This site on a response regulator receiver domain-containing protein from Rhizobiaceae poses a problem of mixed chemistry. Its helices and loops present leucines and valines among many acidic side chains and a few basic ones, so a binder has to cover hydrophobic surface without leaving buried charges unpaired. All structures and outcomes here are computed, and none is measured.

Target sequence: MLVLIVDPEYLVALDGEQVLSDALECDVQIAMPRDYHAALETHRFDVVLIDVRVVQDDVADAAQRIAAAGANVVLSSLSHVNANGFAAWPGAPVVLKPFDDKTLIEAVKNAATNDRDVSSPPA

Starting nanobody, numbered sequentially along the chain: QVQLQESGGGLVQAGGSLKLSCTASGLTVGIYRAGWFRQIARKKREFVASIRIRRGSLNYLDSVKGRFIISRDDAKNTLYLQMNSLKPEDTAVYYCAALVLYRDGGEPELEEYWGQGTQVTVSS

Co-folded model of the target and the binder:
Amino acid sequence: MLVLIVDPEYLVALDGEQVLSDALECDVQIAMPRDYHAALETHRFDVVLIDVRVVQDDVADAAQRIAAAGANVVLSSLSHVNANGFAAWPGAPVVLKPFDDKTLIEAVKNAATNDRDVSSPPA
Amino acid sequence: QVQLQESGGGLVQAGGSLKLSCTASGLTVGIYRAGWFRQIARKKREFVASIRIRRGSLNYLDSVKGRFIISRDDAKNTLYLQMNSLKPEDTAVYYCAALVLYRDGGEPELEEYWGQGTQVTVSS
């Protein structure tokens, strides 16, 4: 399993990488917000863990790029107002920062096992 | 706000050792994670070592494992990087960084702070 972490704060991405690598048999890559489009084009990720601030200006574009790359999304947020979902991206799972180990691990595992093929468009 | 100042860089021969220091000032009680990064000329800044302050968990770049040791002195608000068995490829500007957690109004905020860097040059 290959996971991409995208976060404006590099140390936050490292925290997520350590939690996931310690708990799961996965490889993790980190991309800064300006680099994640290129990262999606060069590797096949199973899960993208991405901060809402990176996608909030154009959620439709981010959703399209991640889905086209064959990956499932998990959103991260510092703000507890997003704890039950990010309004601009309904249905995308959200984990709060600073990361709780169990919550992050479960969200990534669930995203990695979800069947999200190109034939499942929003109705 | 947190301010970070690195020291201890310099010129050393291959196989030698250096100890870097990073002293934090300001509102340091919220430092959640701290670490060392390096920038080799014209390359992206890369992770070297980090420590989670509360848990004490350590993480290292694979190529420095066993040669570099991160540690701290809480009384001095200082983070250290002991660099042993240095190689020419370790030549870089080394940066200290800290992730600070603020708990204001019940909503946490995370801020990332960087030092100005210290040059390490390893001659062959």

Initially, the binder's R33 and R52 form salt bridges with target D15, and its R55 pairs with target D101. Framework residues F37 and F47, with L99 of CDR3, cover the target's Y10, L11, V12 and L14, while binder P108 and L110 rest against target L78. All substitutions are in the binder, and each variant is built on and compared with the running best.

## Variant 1

With N59H and L110E, the design ranks far higher than the start and becomes the running best. Binder E110 keeps the leucine's contact with target L78 and adds salt bridges to target R53 and K97, which plausibly outweigh its proximity to target D7 and D51. In CDR2, where asparagine only lay against target Q18, histidine hydrogen-bonds to target Q18 and D22. Either substitution could account for the gain.

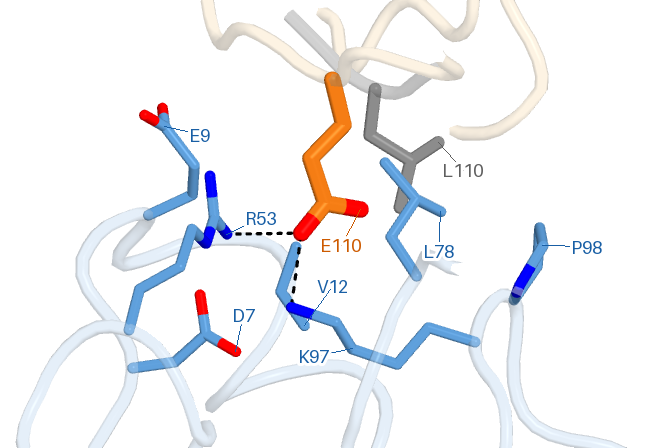
L110E near target R53, L78 and K97, with the old side chain gray, the new one orange and target residues blue. Here and below, any dashes link polar atoms that lie close in one sampled model; the text follows the consensus of the predictions, so the two can differ.

## Variant 2

S50D, A97Q and L99S are together strongly disfavored by the calculation. No reliable complex emerges, so only the old contacts offer clues. Binder S50 hydrogen-bonds to target Q18, while binder A97 and L99 cover the patch formed by target L11 and V12. Polar replacements probably suit that hydrophobic surface poorly.

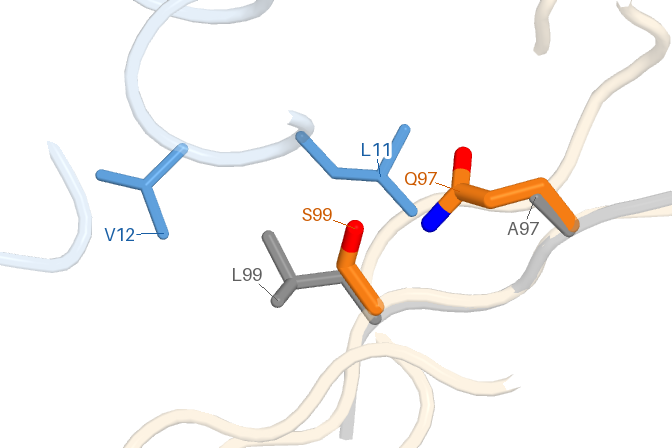
L99S and A97Q laid onto the earlier design's pose, beside target L11 and V12.

## Variant 3

The combination of R33H, R52Y and E111Y is predicted to bind far worse, and its placement is uncertain. In the running best, both arginines pair with target D15, and binder R52 also reaches target D101, whereas binder E111 only grazes target E9. Losing positive charge opposite the aspartates is the likeliest explanation.

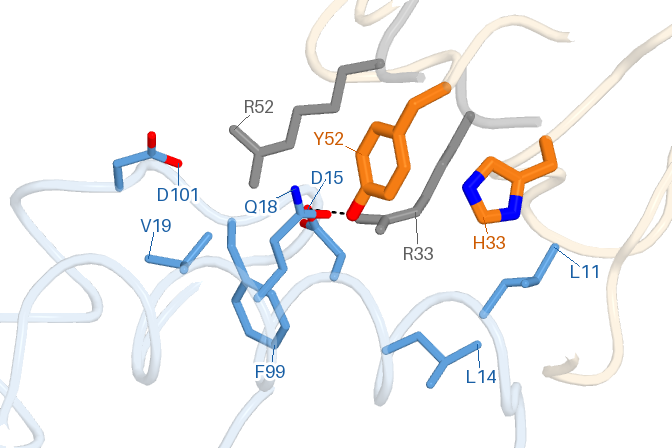
R52Y and R33H with target D15, Q18, F99 and D101.

## Variant 4

Y32L, S50D and E110M rank far lower as a set. Binder L32 still touches target P98, but the new aspartate loses serine's hydrogen bond to target Q18. Methionine lies against target V12, L78 and P98, yet cannot form the salt bridges to target R53 and K97. Its packing apparently does not repay the lost polar contacts.

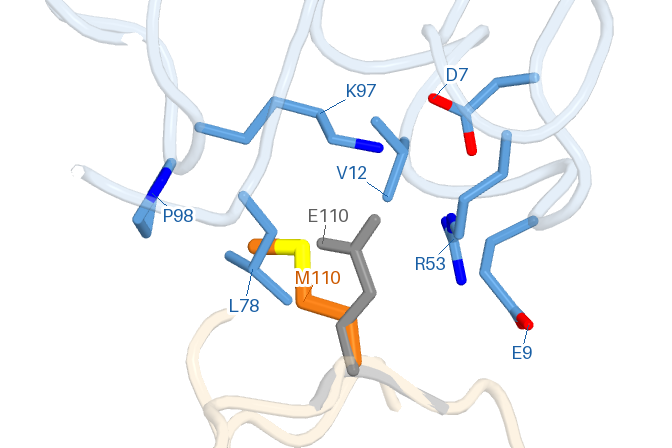
E110M among target V12, R53, L78, K97 and P98.

## Variant 5

P108R with E112D is predicted to be strongly deleterious. Arginine keeps proline's contact with target L78 and adds hydrogen bonds to target H80 and the backbone of target L78 and K97. Aspartate retains the hydrogen bonds to the backbone of target Y10 and L11 but no longer packs against that tyrosine, and binder A97 loses target L11. These modest losses do not readily explain so large a drop.

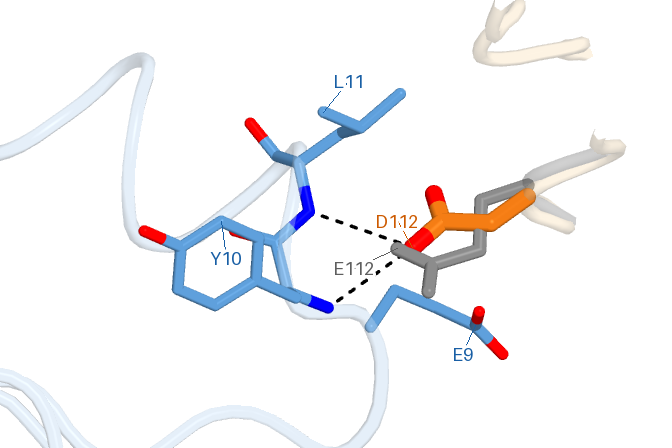
E112D beside target E9, Y10 and L11.

## Variant 6

Y32H, A97W and L101F are favored by the calculation, and all pass into the running best. Histidine keeps tyrosine's contact with target P98 and adds a hydrogen bond to target D15. Tryptophan spans target L11 and L14, where alanine reached only the former, and phenylalanine adds target K97 to the leucine's contacts with target L78 and P98. Binder R52 also gains a hydrogen bond to the backbone of target F99, although a few contacts elsewhere lapse. Fuller hydrophobic coverage may help, but no substitution is tested alone.

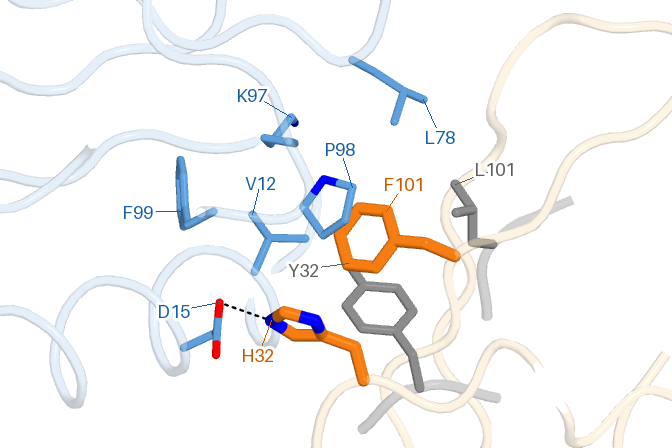
L101F and Y32H with target D15, L78, K97 and P98.

## Variant 7

Adding S57T, F101Y and E109D gives a design that ranks far lower. Binder positions 57 and 109 remain marginal to the interface, and tyrosine meets target L78, K97 and P98 just as phenylalanine does. Burying its hydroxyl might be costly, but the contacts leave the result unexplained.

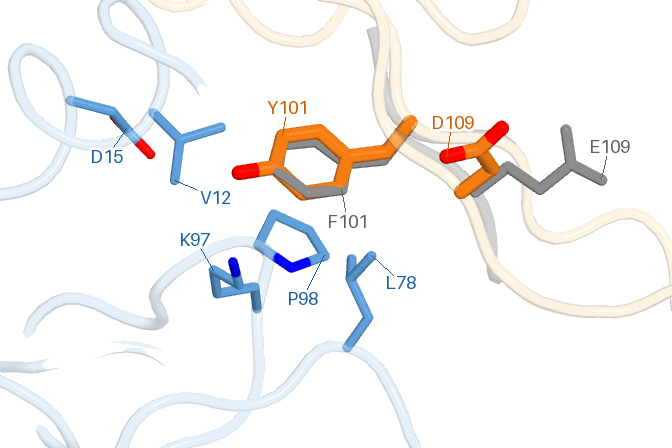
F101Y and E109D near target L78, K97 and P98.

## Variant 8

E110D alone is predicted to bind far worse. The charge is unchanged, but the side chain is a methylene shorter and loses the salt bridges to target R53 and K97 while staying near target D7 and E9. The natural inference is that an acid here pays off only if it reaches the basic residues.

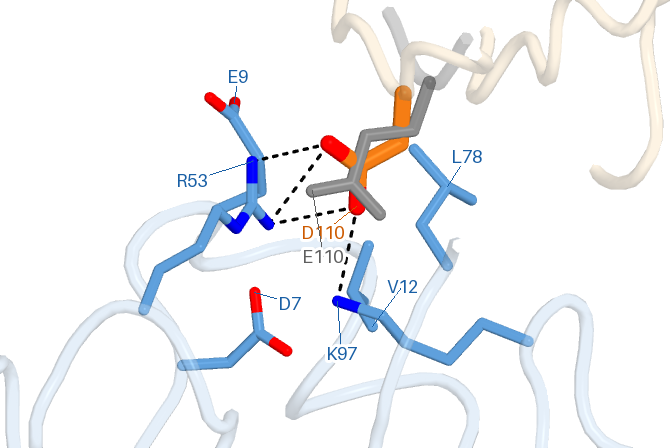
E110D with target D7, E9, R53 and K97.

## Variant 9

The calculation strongly disfavors R52A and finds no dependable binding mode. Alanine can supply neither the salt bridges to target D15 and D101 nor the hydrogen bond to the backbone of target F99. Because nothing else is substituted, this points to the arginine as an anchor of the interface.

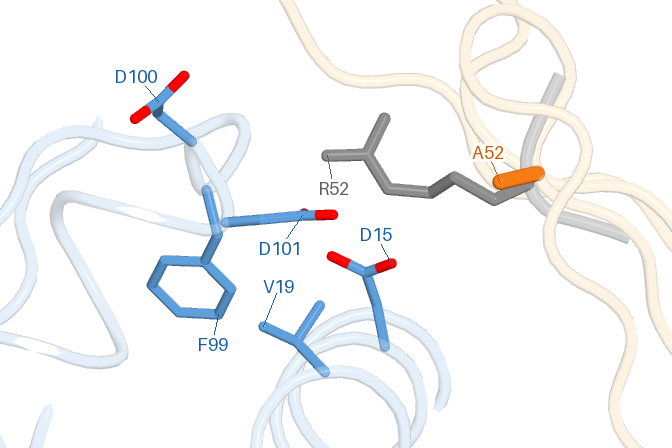
R52A superimposed on the earlier design's pose, near target D15, F99 and D101.

## Variant 10

P108W and E109W together rank far lower, with no convincing placement on the target. In the running best, the proline sits against target L78, which the glutamate scarcely reaches. Adjacent indoles may crowd this edge, or removing proline may change the shape of CDR3.

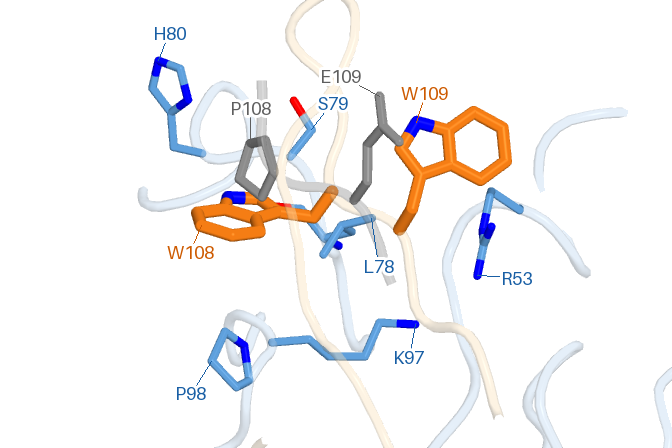
P108W and E109W laid onto the earlier design's pose, by target L78, S79 and H80.

## Variant 11

E112V is predicted to be beneficial and joins the running best. Valine gives up glutamate's hydrogen bonds to the backbone of target Y10 and L11 but still packs against target E9 and L11. It also removes a negative charge next to target E9, and that relief seems to be worth more than the hydrogen bonds.

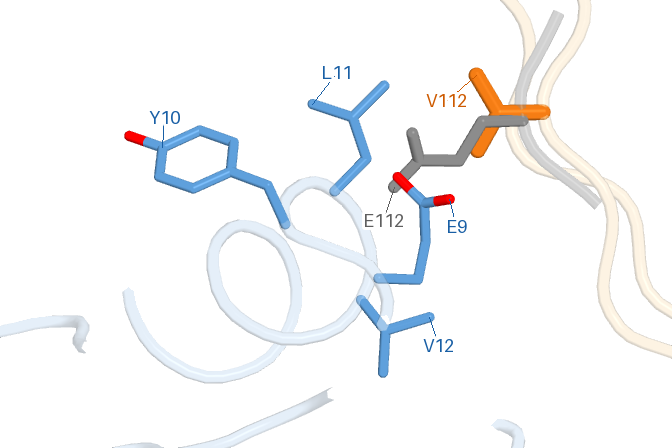
E112V beside target E9, Y10, L11 and V12.

## Variant 12

With P108V and V112Y, the design is predicted to bind far worse. Tyrosine gains a hydrogen bond to target E9, but binder V108 only brushes target L78, where proline packed, and binder R52 loses its salt bridge to target D15. The substitutions may shift the binder enough to disturb that pairing.

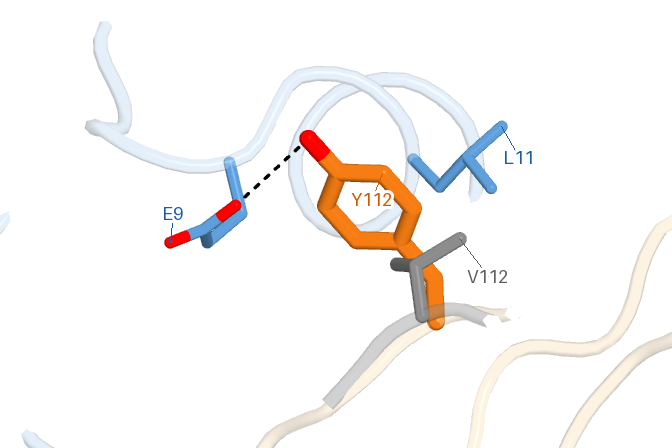
V112Y with target E9 and L11.

## Variant 13

R55H is predicted to be neutral, so the running best keeps arginine. Histidine still lies against target D101 and replaces the salt bridge with a hydrogen bond, suggesting that a polar partner suffices here without a full charge.

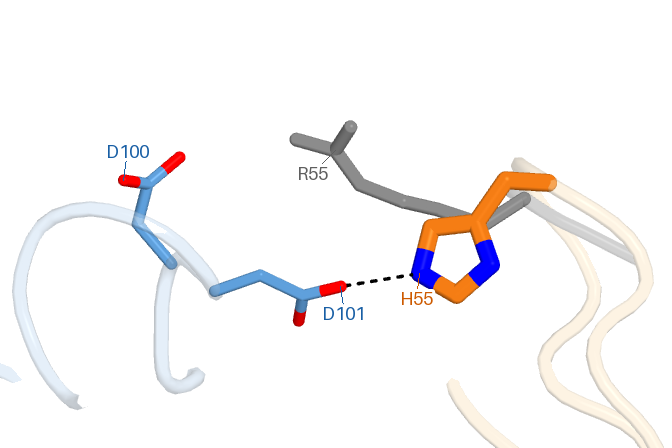
R55H next to target D100 and D101.

## Variant 14

Restoring starting residues through H32Y, H59N and V112E is strongly disfavored by the calculation. Tyrosine loses the hydrogen bond to target D15. Asparagine keeps the one to target D22 but not that to the backbone of target Q18, and glutamate again puts like charge beside target E9. Binder R55 also loses its salt bridge. The result agrees with variant 11, though it cannot separate the roles of the histidines.

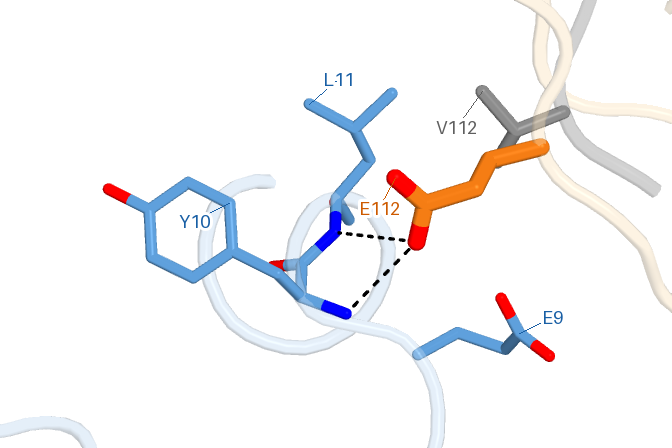
V112E near target E9, Y10 and L11.

## Variant 15

R52Y with L99Y is predicted to be highly deleterious, and the complex cannot be modelled with confidence. Losing the arginine's link between target D15 and D101 could be enough, as variant 9 suggests. Tyrosine may also be too bulky where binder L99 meets target V12.

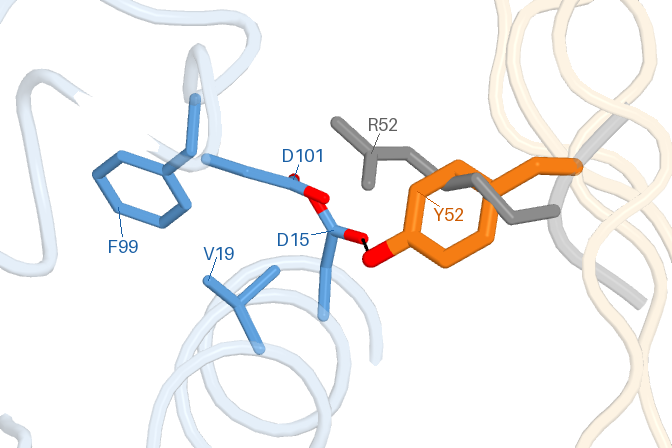
R52Y with target D15, V19, F99 and D101.

## The final design and what the target wants

The overall best is variant 11, which carries Y32H, N59H, A97W, L101F, L110E and E112V. It ranks far higher than the start, and its interface is predicted with confidence.

Final sequence: QVQLQESGGGLVQAGGSLKLSCTASGLTVGIHRAGWFRQIARKKREFVASIRIRRGSLHYLDSVKGRFIISRDDAKNTLYLQMNSLKPEDTAVYYCWALVFYRDGGEPEEEVYWGQGTQVTVSS

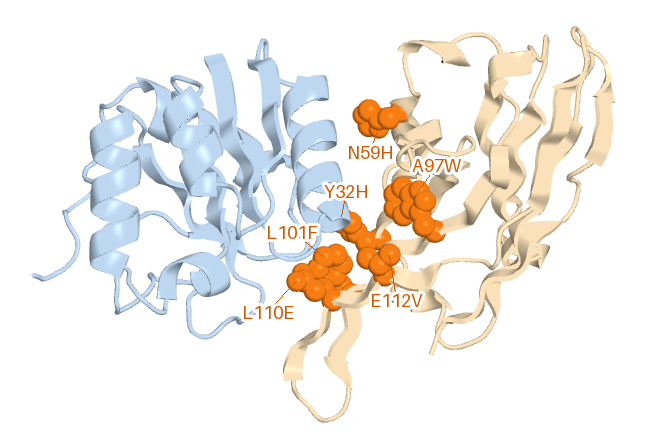
The final complex, with the target pale blue, the binder pale orange and side chains that differ from the start as orange spheres.

The predictions favor charges matched locally. The clearest cases are arginine at binder position 52, spanning target D15 and D101; glutamate at 110, long enough to reach target R53 and K97; and a small, uncharged valine at 112 beside target E9. Binder position 55 accepts arginine or histidine.

With less certainty, since these substitutions come in groups, they favor binder R33, H32, S50 and H59 as polar partners along target D15, Q18 and D22. They likewise favor hydrophobic binder W97 and L99 over target L11, V12 and L14, and binder F101 and P108 against target L78.

They argue against removing the arginine at binder position 52, shortening the acid at 110 or returning one to 112, and more tentatively against polar residues at 97 and 99 or replacing the proline at 108. On this surface, an extra hydrogen bond is a poorer guide to predicted binding than where each charge ends up.